User: The surface to be covered is a patch of helices, strands and loops on an ABM domain-containing protein from Hyphomicrobiales, and the binder is a nanobody.

Target: MRGPKGARQSRGRPAMKRHLIRYKMKPERADENERLIQAVFQELRDKLPDGVRYLTLRAADGTFIHLVETQTDAHSDSITGLATFKAFQSGFGDRCSEPPQRDEMAVIGSYRMLDA

Starting nanobody: QVQLQESGGGLVQPGGSLRLSCAASGFTFSYYSMYWVRQAPEKGLEWVSTISASRGTAYYKDSVKGRFTVSRDNAKNTLYLQMNSLKPEDAAQYYCAKDWFGFVISEGFDLDGLYRGQGTQVTVSS

A model of the two together, with the target as the first chain:
Amino acid sequence: MRGPKGARQSRGRPAMKRHLIRYKMKPERADENERLIQAVFQELRDKLPDGVRYLTLRAADGTFIHLVETQTDAHSDSITGLATFKAFQSGFGDRCSEPPQRDEMAVIGSYRMLDA
Amino acid sequence: QVQLQESGGGLVQPGGSLRLSCAASGFTFSYYSMYWVRQAPEKGLEWVSTISASRGTAYYKDSVKGRFTVSRDNAKNTLYLQMNSLKPEDAAQYYCAKDWFGFVISEGFDLDGLYRGQGTQVTVSS
Repeated sequence: MRGPKGARQSRGRPAMKRHLIRYKMKPERADENERLIQAVFQELRDKLPDGVRYLTLRAADGTFIHLVETQTDAHSDSITGLATFKAFQSGFGDRCSEPPQRDEMAVIGSYRMLDA
Repeated sequence: QVQLQESGGGLVQPGGSLRLSCAASGFTFSYYSMYWVRQAPEKGLEWVSTISASRGTAYYKDSVKGRFTVSRDNAKNTLYLQMNSLKPEDAAQYYCAKDWFGFVISEGFDLDGLYRGQGTQVTVSS
């Protein structure tokens, strides 16, 4: 940790940002939203970009959660520049029944959270 | 409701300056990267500048670097674009924009996917 008076270590690694984005889809649009997201993750697996980590979860009630980590602001271009991400974003607001809420997150613990 | 209202456009001679403003409401402004995009007649949308949410880091299209400065005032929910040394090719409708996710976007992004205001016209002529 490197704050102004850092007696701690938090800044020994890159300037990584973690964000959680949560929204709810109209029921009839949730399967479409999932398919659009699945295409994004296929393109990510094809291109293997560095400096990003990305997870999306879908709940039974149509809530979607995206957890995104980027080393730098520029690394987010490897997600937002994807043709499939542009397709996902097109009409996104119209698909939602509840608009996205975005929060910066800190990891307070993790244990075998998805095998690679 | 998300609202973005641009102002400050006008007519200026080549080499002149304008300052655009964008008043934002209906969302937590400080959480989102904000964008300036522009559209000239019979052309597509063009990304101009981005300013990040957390640190105010600015990014610019190459053709405007050194001439344009993006800034934000989170206390006033306002985004600005200072445009100096204006050229005829800068004439366009300028839009303040926000993505739905708050990712930083510098280029290669589907600009039609952004939420944008009505825009403000910048005209550069002698």

How should I read the comparisons?

Advisor: Every structure and outcome here is a computer prediction, based on how a model rates the interface, and none is measured. Each candidate is made from the reference, the best design so far, and compared with it. Numbering is sequential along each chain, with no antibody scheme.

User: What does aspartate in place of Phe109, in CDR3, do?

Advisor: The starting nanobody has no dependable placement on the target, so Phe109 has no contacts to report. The modelled interaction gets weaker. This candidate cannot be placed either, which leaves the loss unexplained, and Phe109 stays.

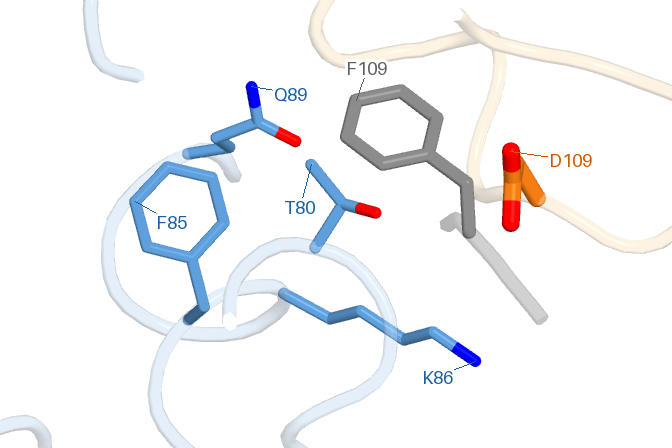
Aspartate (orange) in place of Phe109 (gray), with target residues Thr80, Phe85, Lys86 and Gln89 in blue. Only one of the repeated predictions is pictured each time, with dashes for its possible hydrogen bonds; only those that persist from model to model count as bonds in the text.

User: What about aspartate in place of Tyr31 in CDR1, together with alanine in place of Ile105 in CDR3?

Advisor: Neither old residue has contacts that can be trusted. Computed binding goes up, and this candidate becomes the reference. The nanobody now has a defined position: Asp31 makes a backbone hydrogen bond to target Arg102, and Ala105 grazes target Asp77 and Thr80. A negative charge near arginine may help, as may less bulk in CDR3, but the two effects cannot be separated.

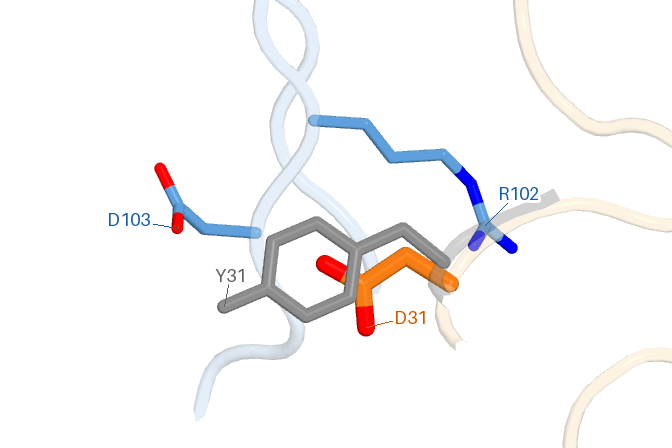
Aspartate in place of Tyr31, with target Arg102 and Asp103.

User: And valine in place of Phe103?

Advisor: This CDR3 ring rests against target Val68, Ser76, Ile79, Thr80 and Phe85. The candidate is predicted to bind far more weakly, and its position becomes uncertain. Valine is hydrophobic too, but probably too short to fill this largely nonpolar site.

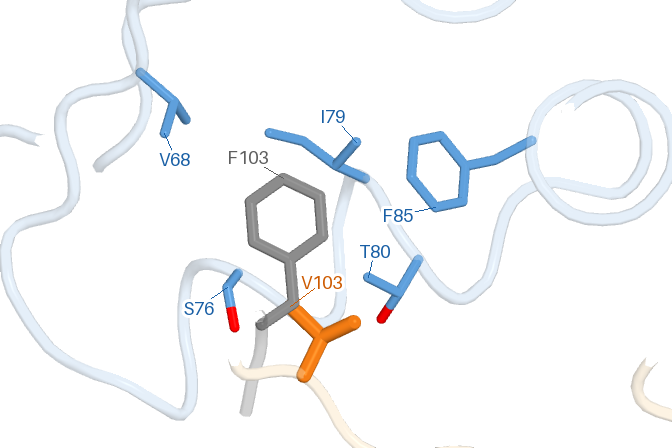
Valine in place of Phe103, with target Val68, Ser76, Ile79, Thr80 and Phe85.

User: How does glycine in place of Phe101 fare?

Advisor: Phe101, also in CDR3, sits among target Ile21, Tyr23, His66, Phe88 and Phe92, with a backbone hydrogen bond to target Arg102. The predicted effect is strongly negative, and no reliable complex emerges. Glycine presumably empties this aromatic pocket and loosens the loop as well.

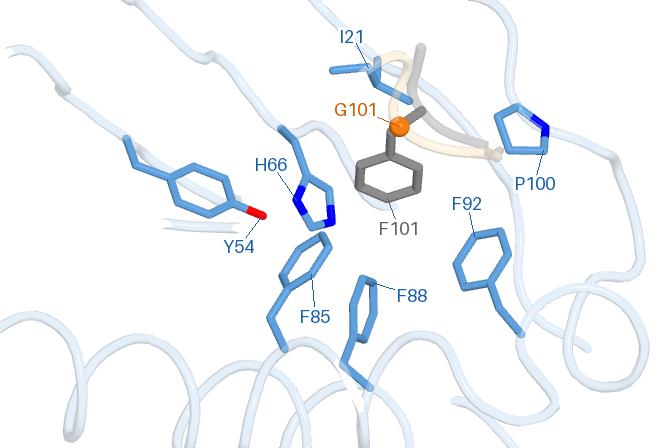
Glycine in place of Phe101, overlaid on the earlier design's pose, with target Ile21, His66, Phe88 and Phe92.

User: What happens with asparagine in place of Asp110?

Advisor: Asp110 in CDR3 lies against target Lys86. The modelled interaction gets stronger, so the reference takes on Asn110. It keeps that contact and adds hydrogen bonds to the target's Lys86 backbone and Ser90. An amide can donate hydrogen bonds where a carboxylate cannot, which may outweigh losing a negative charge beside lysine.

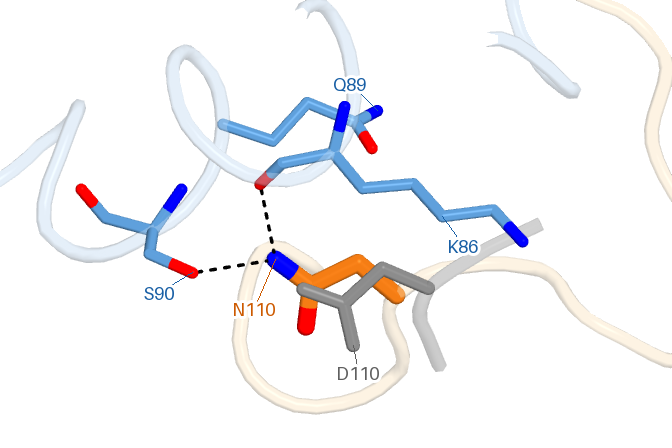
Asparagine in place of Asp110, with target Lys86, Gln89 and Ser90.

User: And methionine in place of Trp100?

Advisor: This CDR3 tryptophan covers target Phe92, Gly93 and Pro100. Computed binding goes down sharply, and the nanobody no longer has a credible placement. A thin, flexible chain seems a poor substitute for a broad ring lying across that surface.

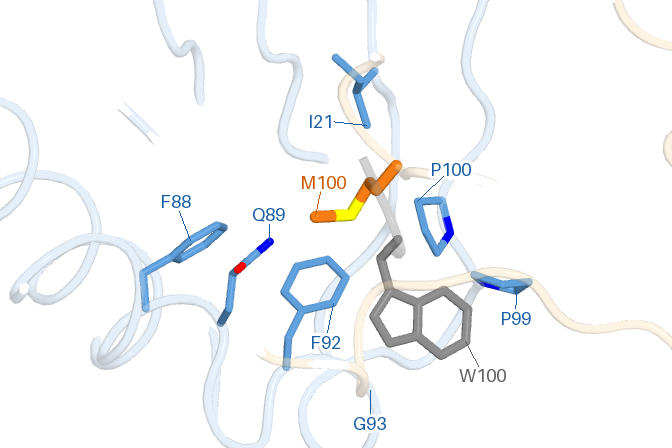
Methionine in place of Trp100, with target Phe92, Gly93, Pro99 and Pro100.

User: What does aspartate in place of Phe109 do in the current reference?

Advisor: Here Phe109 leans on target Thr80 and Gln89. The modelled interaction gets much weaker, and the binding position is left in doubt. A likely cost is trading nonpolar contact for a charge that prefers to stay in water.

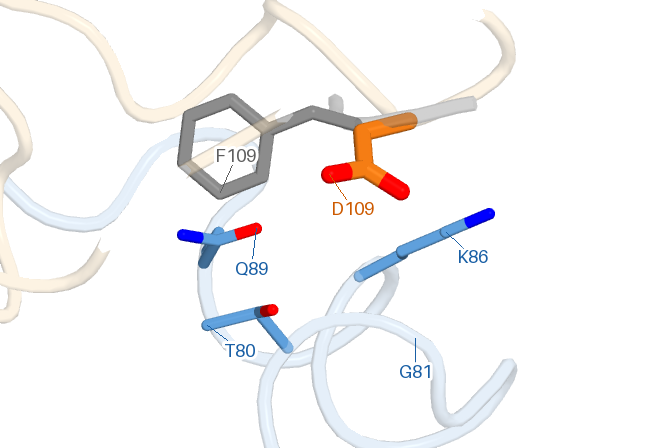
Aspartate in place of Phe109, overlaid on the earlier design's pose, with target Thr80, Gly81, Lys86 and Gln89.

User: And isoleucine in place of Phe109?

Advisor: The ring starts from the same contacts, target Thr80 and Gln89. This candidate is predicted to bind more tightly and becomes the reference. Ile109 only brushes target Lys86 and Gln89, while nanobody Phe103 and Val104 lose their contacts with target Ser76, so the contacts do not explain the gain. Taken with the aspartate results, it suggests that the position needs hydrophobic character but not a ring.

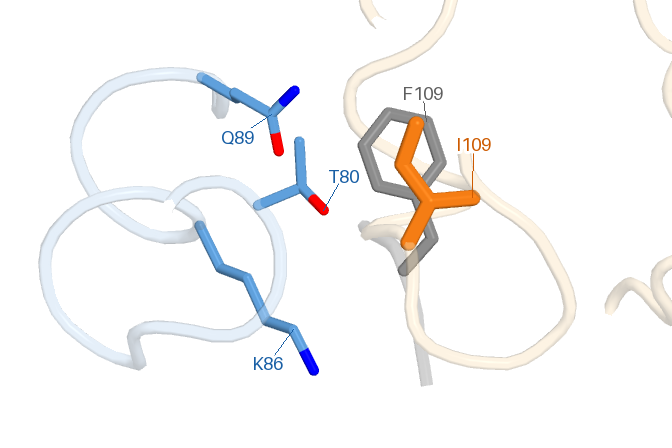
Isoleucine in place of Phe109, with target Thr80, Lys86 and Gln89.

User: What about isoleucine in place of Ala58, in CDR2?

Advisor: Ala58 has no lasting contact with the target. The predicted effect is positive, and the mutation is carried forward. Ile58 makes no consistent contact either, but its neighbour Thr57 now touches and hydrogen-bonds to target Asp73. The branched side chain may act indirectly, by positioning CDR2.

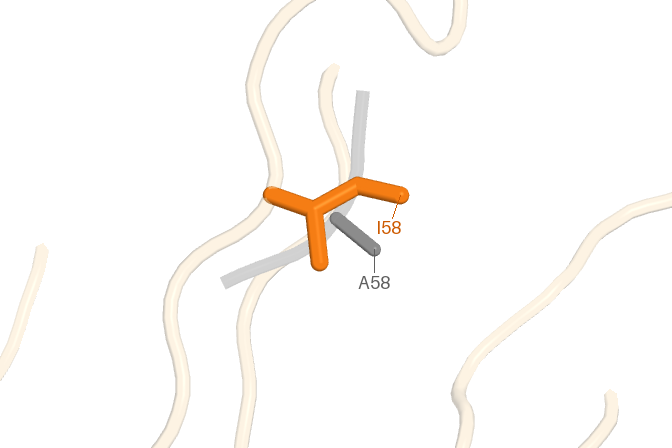
Isoleucine in place of Ala58, with no target residue near enough to draw.

User: Suppose glycine in place of Arg55 in CDR2 comes with glutamate in place of Gly108 in CDR3?

Advisor: Arg55 does not steadily engage the target, while Gly108 has a backbone hydrogen bond to target Lys86. Computed binding stays about level, and neither mutation is kept. Gly55 is likewise unengaged. Glu108 retains the bond and adds a salt bridge to that lysine, and nanobody Ser106 and Asn110 gain hydrogen bonds to target Asp77 and Gln89, respectively. These polar contacts may merely repay the cost of shedding water, or the mutations may offset each other.

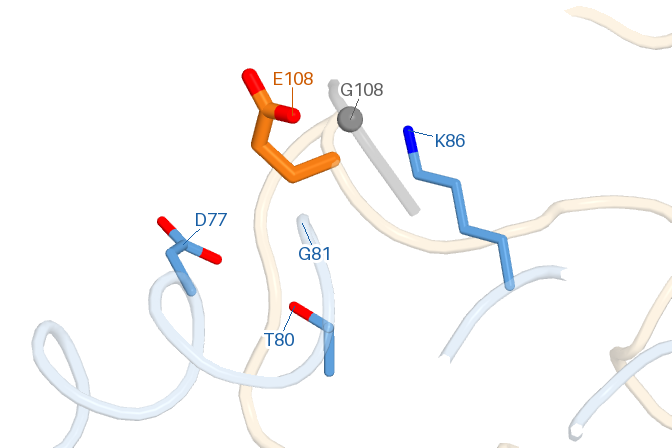
Glutamate in place of Gly108, with target Asp77, Thr80, Gly81 and Lys86.

User: How about asparagine in place of Ser106?

Advisor: Ser106 in CDR3 just reaches target Asp77. The predicted effect is roughly neutral, so serine stays. Asparagine makes the same glancing contact, suggesting that neither side chain contributes much.

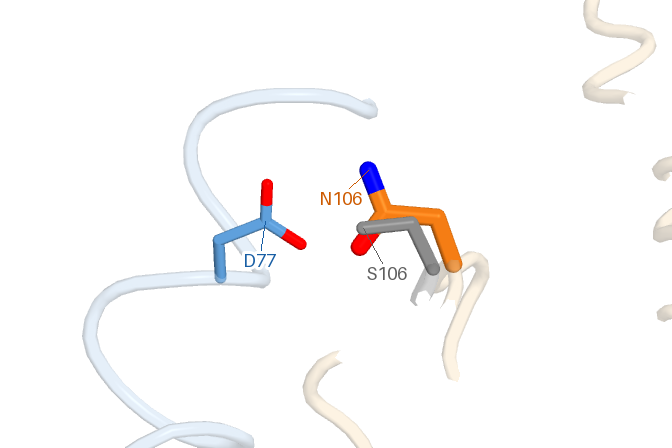
Asparagine in place of Ser106, with target Asp77.

User: And proline in place of Phe101?

Advisor: Phe101 still occupies the pocket of target Ile21, Tyr23, His66, Phe88 and Phe92, with its backbone bond to target Arg102. Computed binding goes far down, with no trustworthy placement. Proline cannot fill the pocket, lacks a backbone NH and constrains the loop. Since flexible glycine and rigid proline fare alike, the missing ring is the likeliest shared cause.

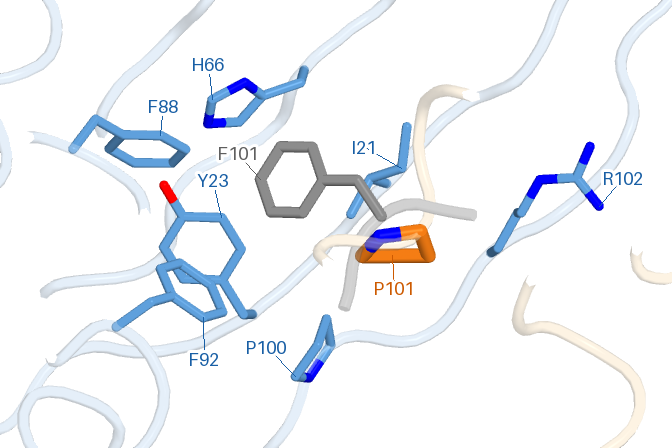
Proline in place of Phe101, with target Ile21, Tyr23, His66, Phe88, Phe92 and Arg102.

User: What does alanine in place of Ser33 do?

Advisor: Ser33 in CDR1 has no regular partner on the target. The modelled interaction gets stronger, making this the reference. Ala33 has no partner either, though nanobody Asn110 now rests against target Gln89. Removing the hydroxyl may subtly change how CDR3 settles beside CDR1.

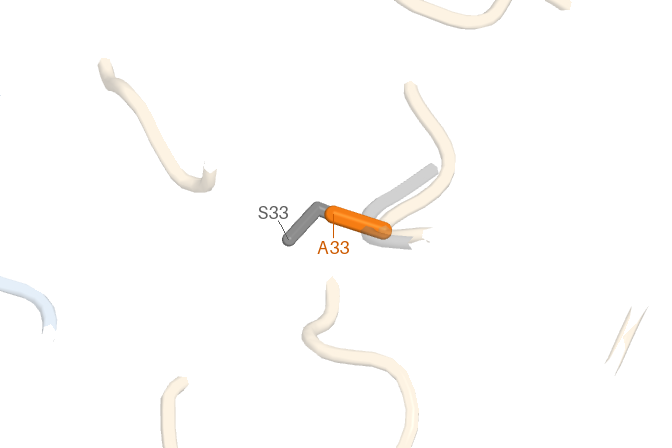
Alanine in place of Ser33, with no target residue close enough to show.

User: What about tyrosine in place of Phe103?

Advisor: Phe103 now nestles against target Val68, Ile79, Thr80 and Phe85. The candidate is predicted to bind more weakly. Tyr103 hydrogen-bonds to target Tyr54 and swaps contact with target Ile79 for Ser76. Nanobody Phe101 gains contact with target Pro100, but nanobody Ile109 loses the packing it has by now on target Thr80. The hydroxyl probably disturbs a snug nonpolar fit by more than its bond is worth.

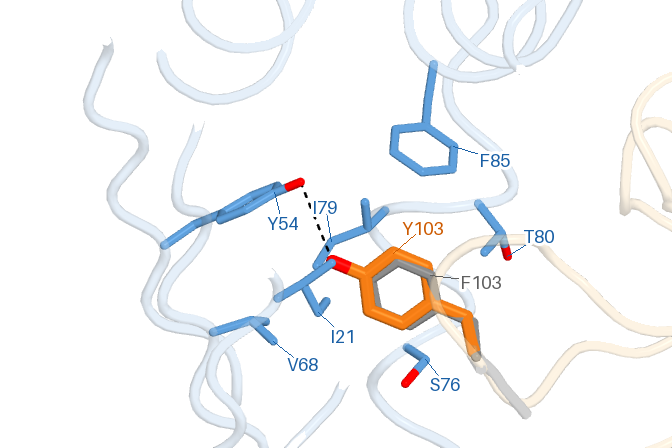
Tyrosine in place of Phe103, with target Tyr54, Val68, Ser76, Ile79, Thr80 and Phe85.

User: And glycine in place of Tyr32?

Advisor: This CDR1 tyrosine lies against target Arg102. The predicted effect is negative. Gly32 hardly reaches the arginine, and nanobody Asn110 loses its contact with target Gln89. The ring likely gives the arginine a flat face to rest on.

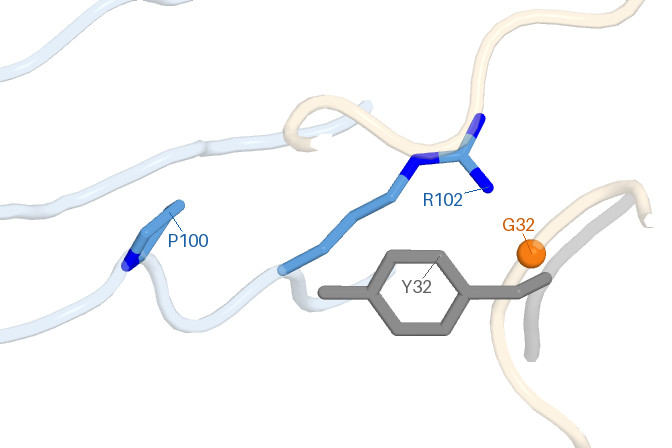
Glycine in place of Tyr32, with target Pro100 and Arg102.

User: How does alanine in place of Val104 fare?

Advisor: Val104 in CDR3 touches target Asp73. Computed binding goes down. Alanine keeps that contact, nanobody Phe103 regains target Ser76, and nanobody Ser106 adds a backbone hydrogen bond to target Asp77, while nanobody Ile109 comes off target Thr80. These mixed changes give no clear explanation, though valine's bulk may help shape the loop.

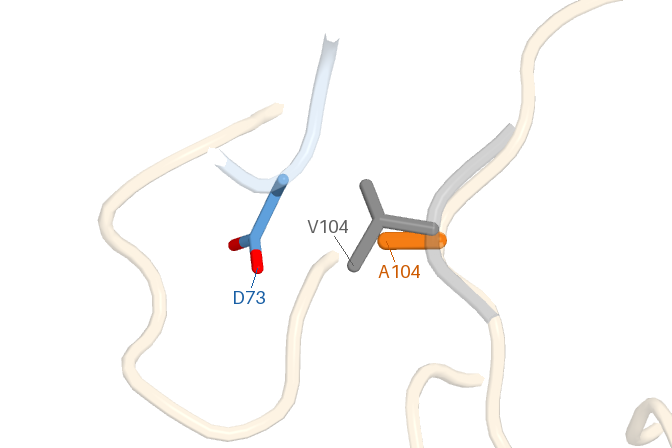
Alanine in place of Val104, with target Asp73.

User: What happens with threonine in place of Gly108?

Advisor: Gly108 offers only its backbone hydrogen bond to target Lys86. The modelled interaction is essentially unchanged, and glycine stays. Thr108 keeps the bond, hydrogen-bonds to target Asp77 and Thr80, and presses against both and Gly81. Nanobody Ser106 also bonds to target Asp77, but nanobody Ile109 loses target Thr80, so gains and losses may cancel.

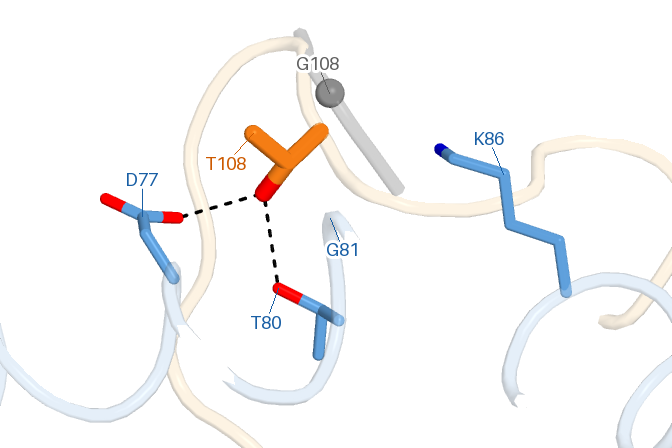
Threonine in place of Gly108, with target Asp77, Thr80, Gly81 and Lys86.

User: And histidine in place of Trp100?

Advisor: Trp100 still spans target Phe92, Gly93 and Pro100. This candidate is predicted to bind much more weakly. The nanobody shifts position, His100 only skims target Arg102, and nanobody Ile109 leaves target Thr80. Together with methionine, this suggests that the site needs tryptophan's large nonpolar face, which a smaller, more polar ring cannot supply.

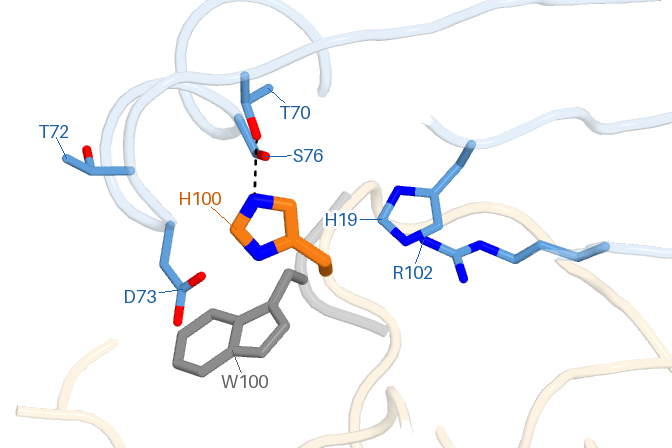
Histidine in place of Trp100, with the old binder overlaid on the new pose near target His19, Thr70, Asp73 and Arg102.

User: Which design comes out best overall?

Advisor: It is the reference carrying Asp31, Ala33, Ile58, Ala105, Ile109 and Asn110. It is predicted to bind far more tightly than the starting nanobody, with a confidently modelled interface.

Its sequence is: QVQLQESGGGLVQPGGSLRLSCAASGFTFSDYAMYWVRQAPEKGLEWVSTISASRGTIYYKDSVKGRFTVSRDNAKNTLYLQMNSLKPEDAAQYYCAKDWFGFVASEGINLDGLYRGQGTQVTVSS

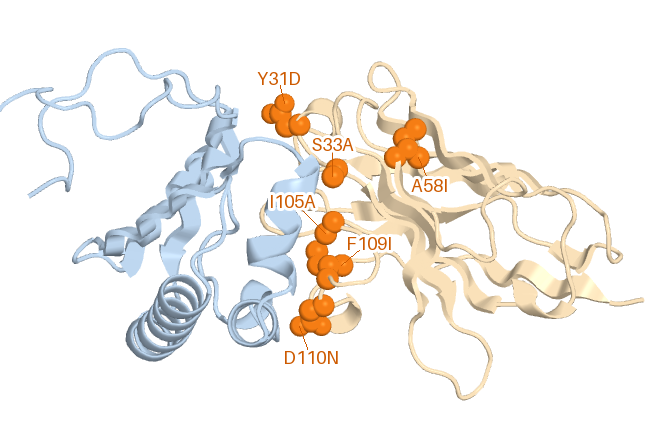
The whole final complex, with the target pale blue, the nanobody pale orange and the side chains that differ from the start as orange spheres.

User: So what does this target want from a binder?

Advisor: The predictions favor an aromatic core in CDR3: Trp100 across target Phe92, Gly93 and Pro100, Phe101 in the pocket around target Tyr23 and Phe88, and Phe103 against target Val68, Ile79 and Phe85.

Around that core, they favor hydrophobic Ile109 by target Thr80, a hydrogen-bonding amide at nanobody position 110 for target Lys86 and Ser90, the Tyr32 ring against target Arg102, and Val104 by target Asp73. Nanobody Ala33 and Ile58 appear to help indirectly, while Asp31 and Ala105 are supported only as a pair.

They argue against shrinking the nanobody's core rings, adding a hydroxyl at 103, putting aspartate at 109, or trimming Tyr32 or Val104. Larger polar side chains at 106 and 108 bring no predicted gain, even where they add hydrogen bonds or a salt bridge.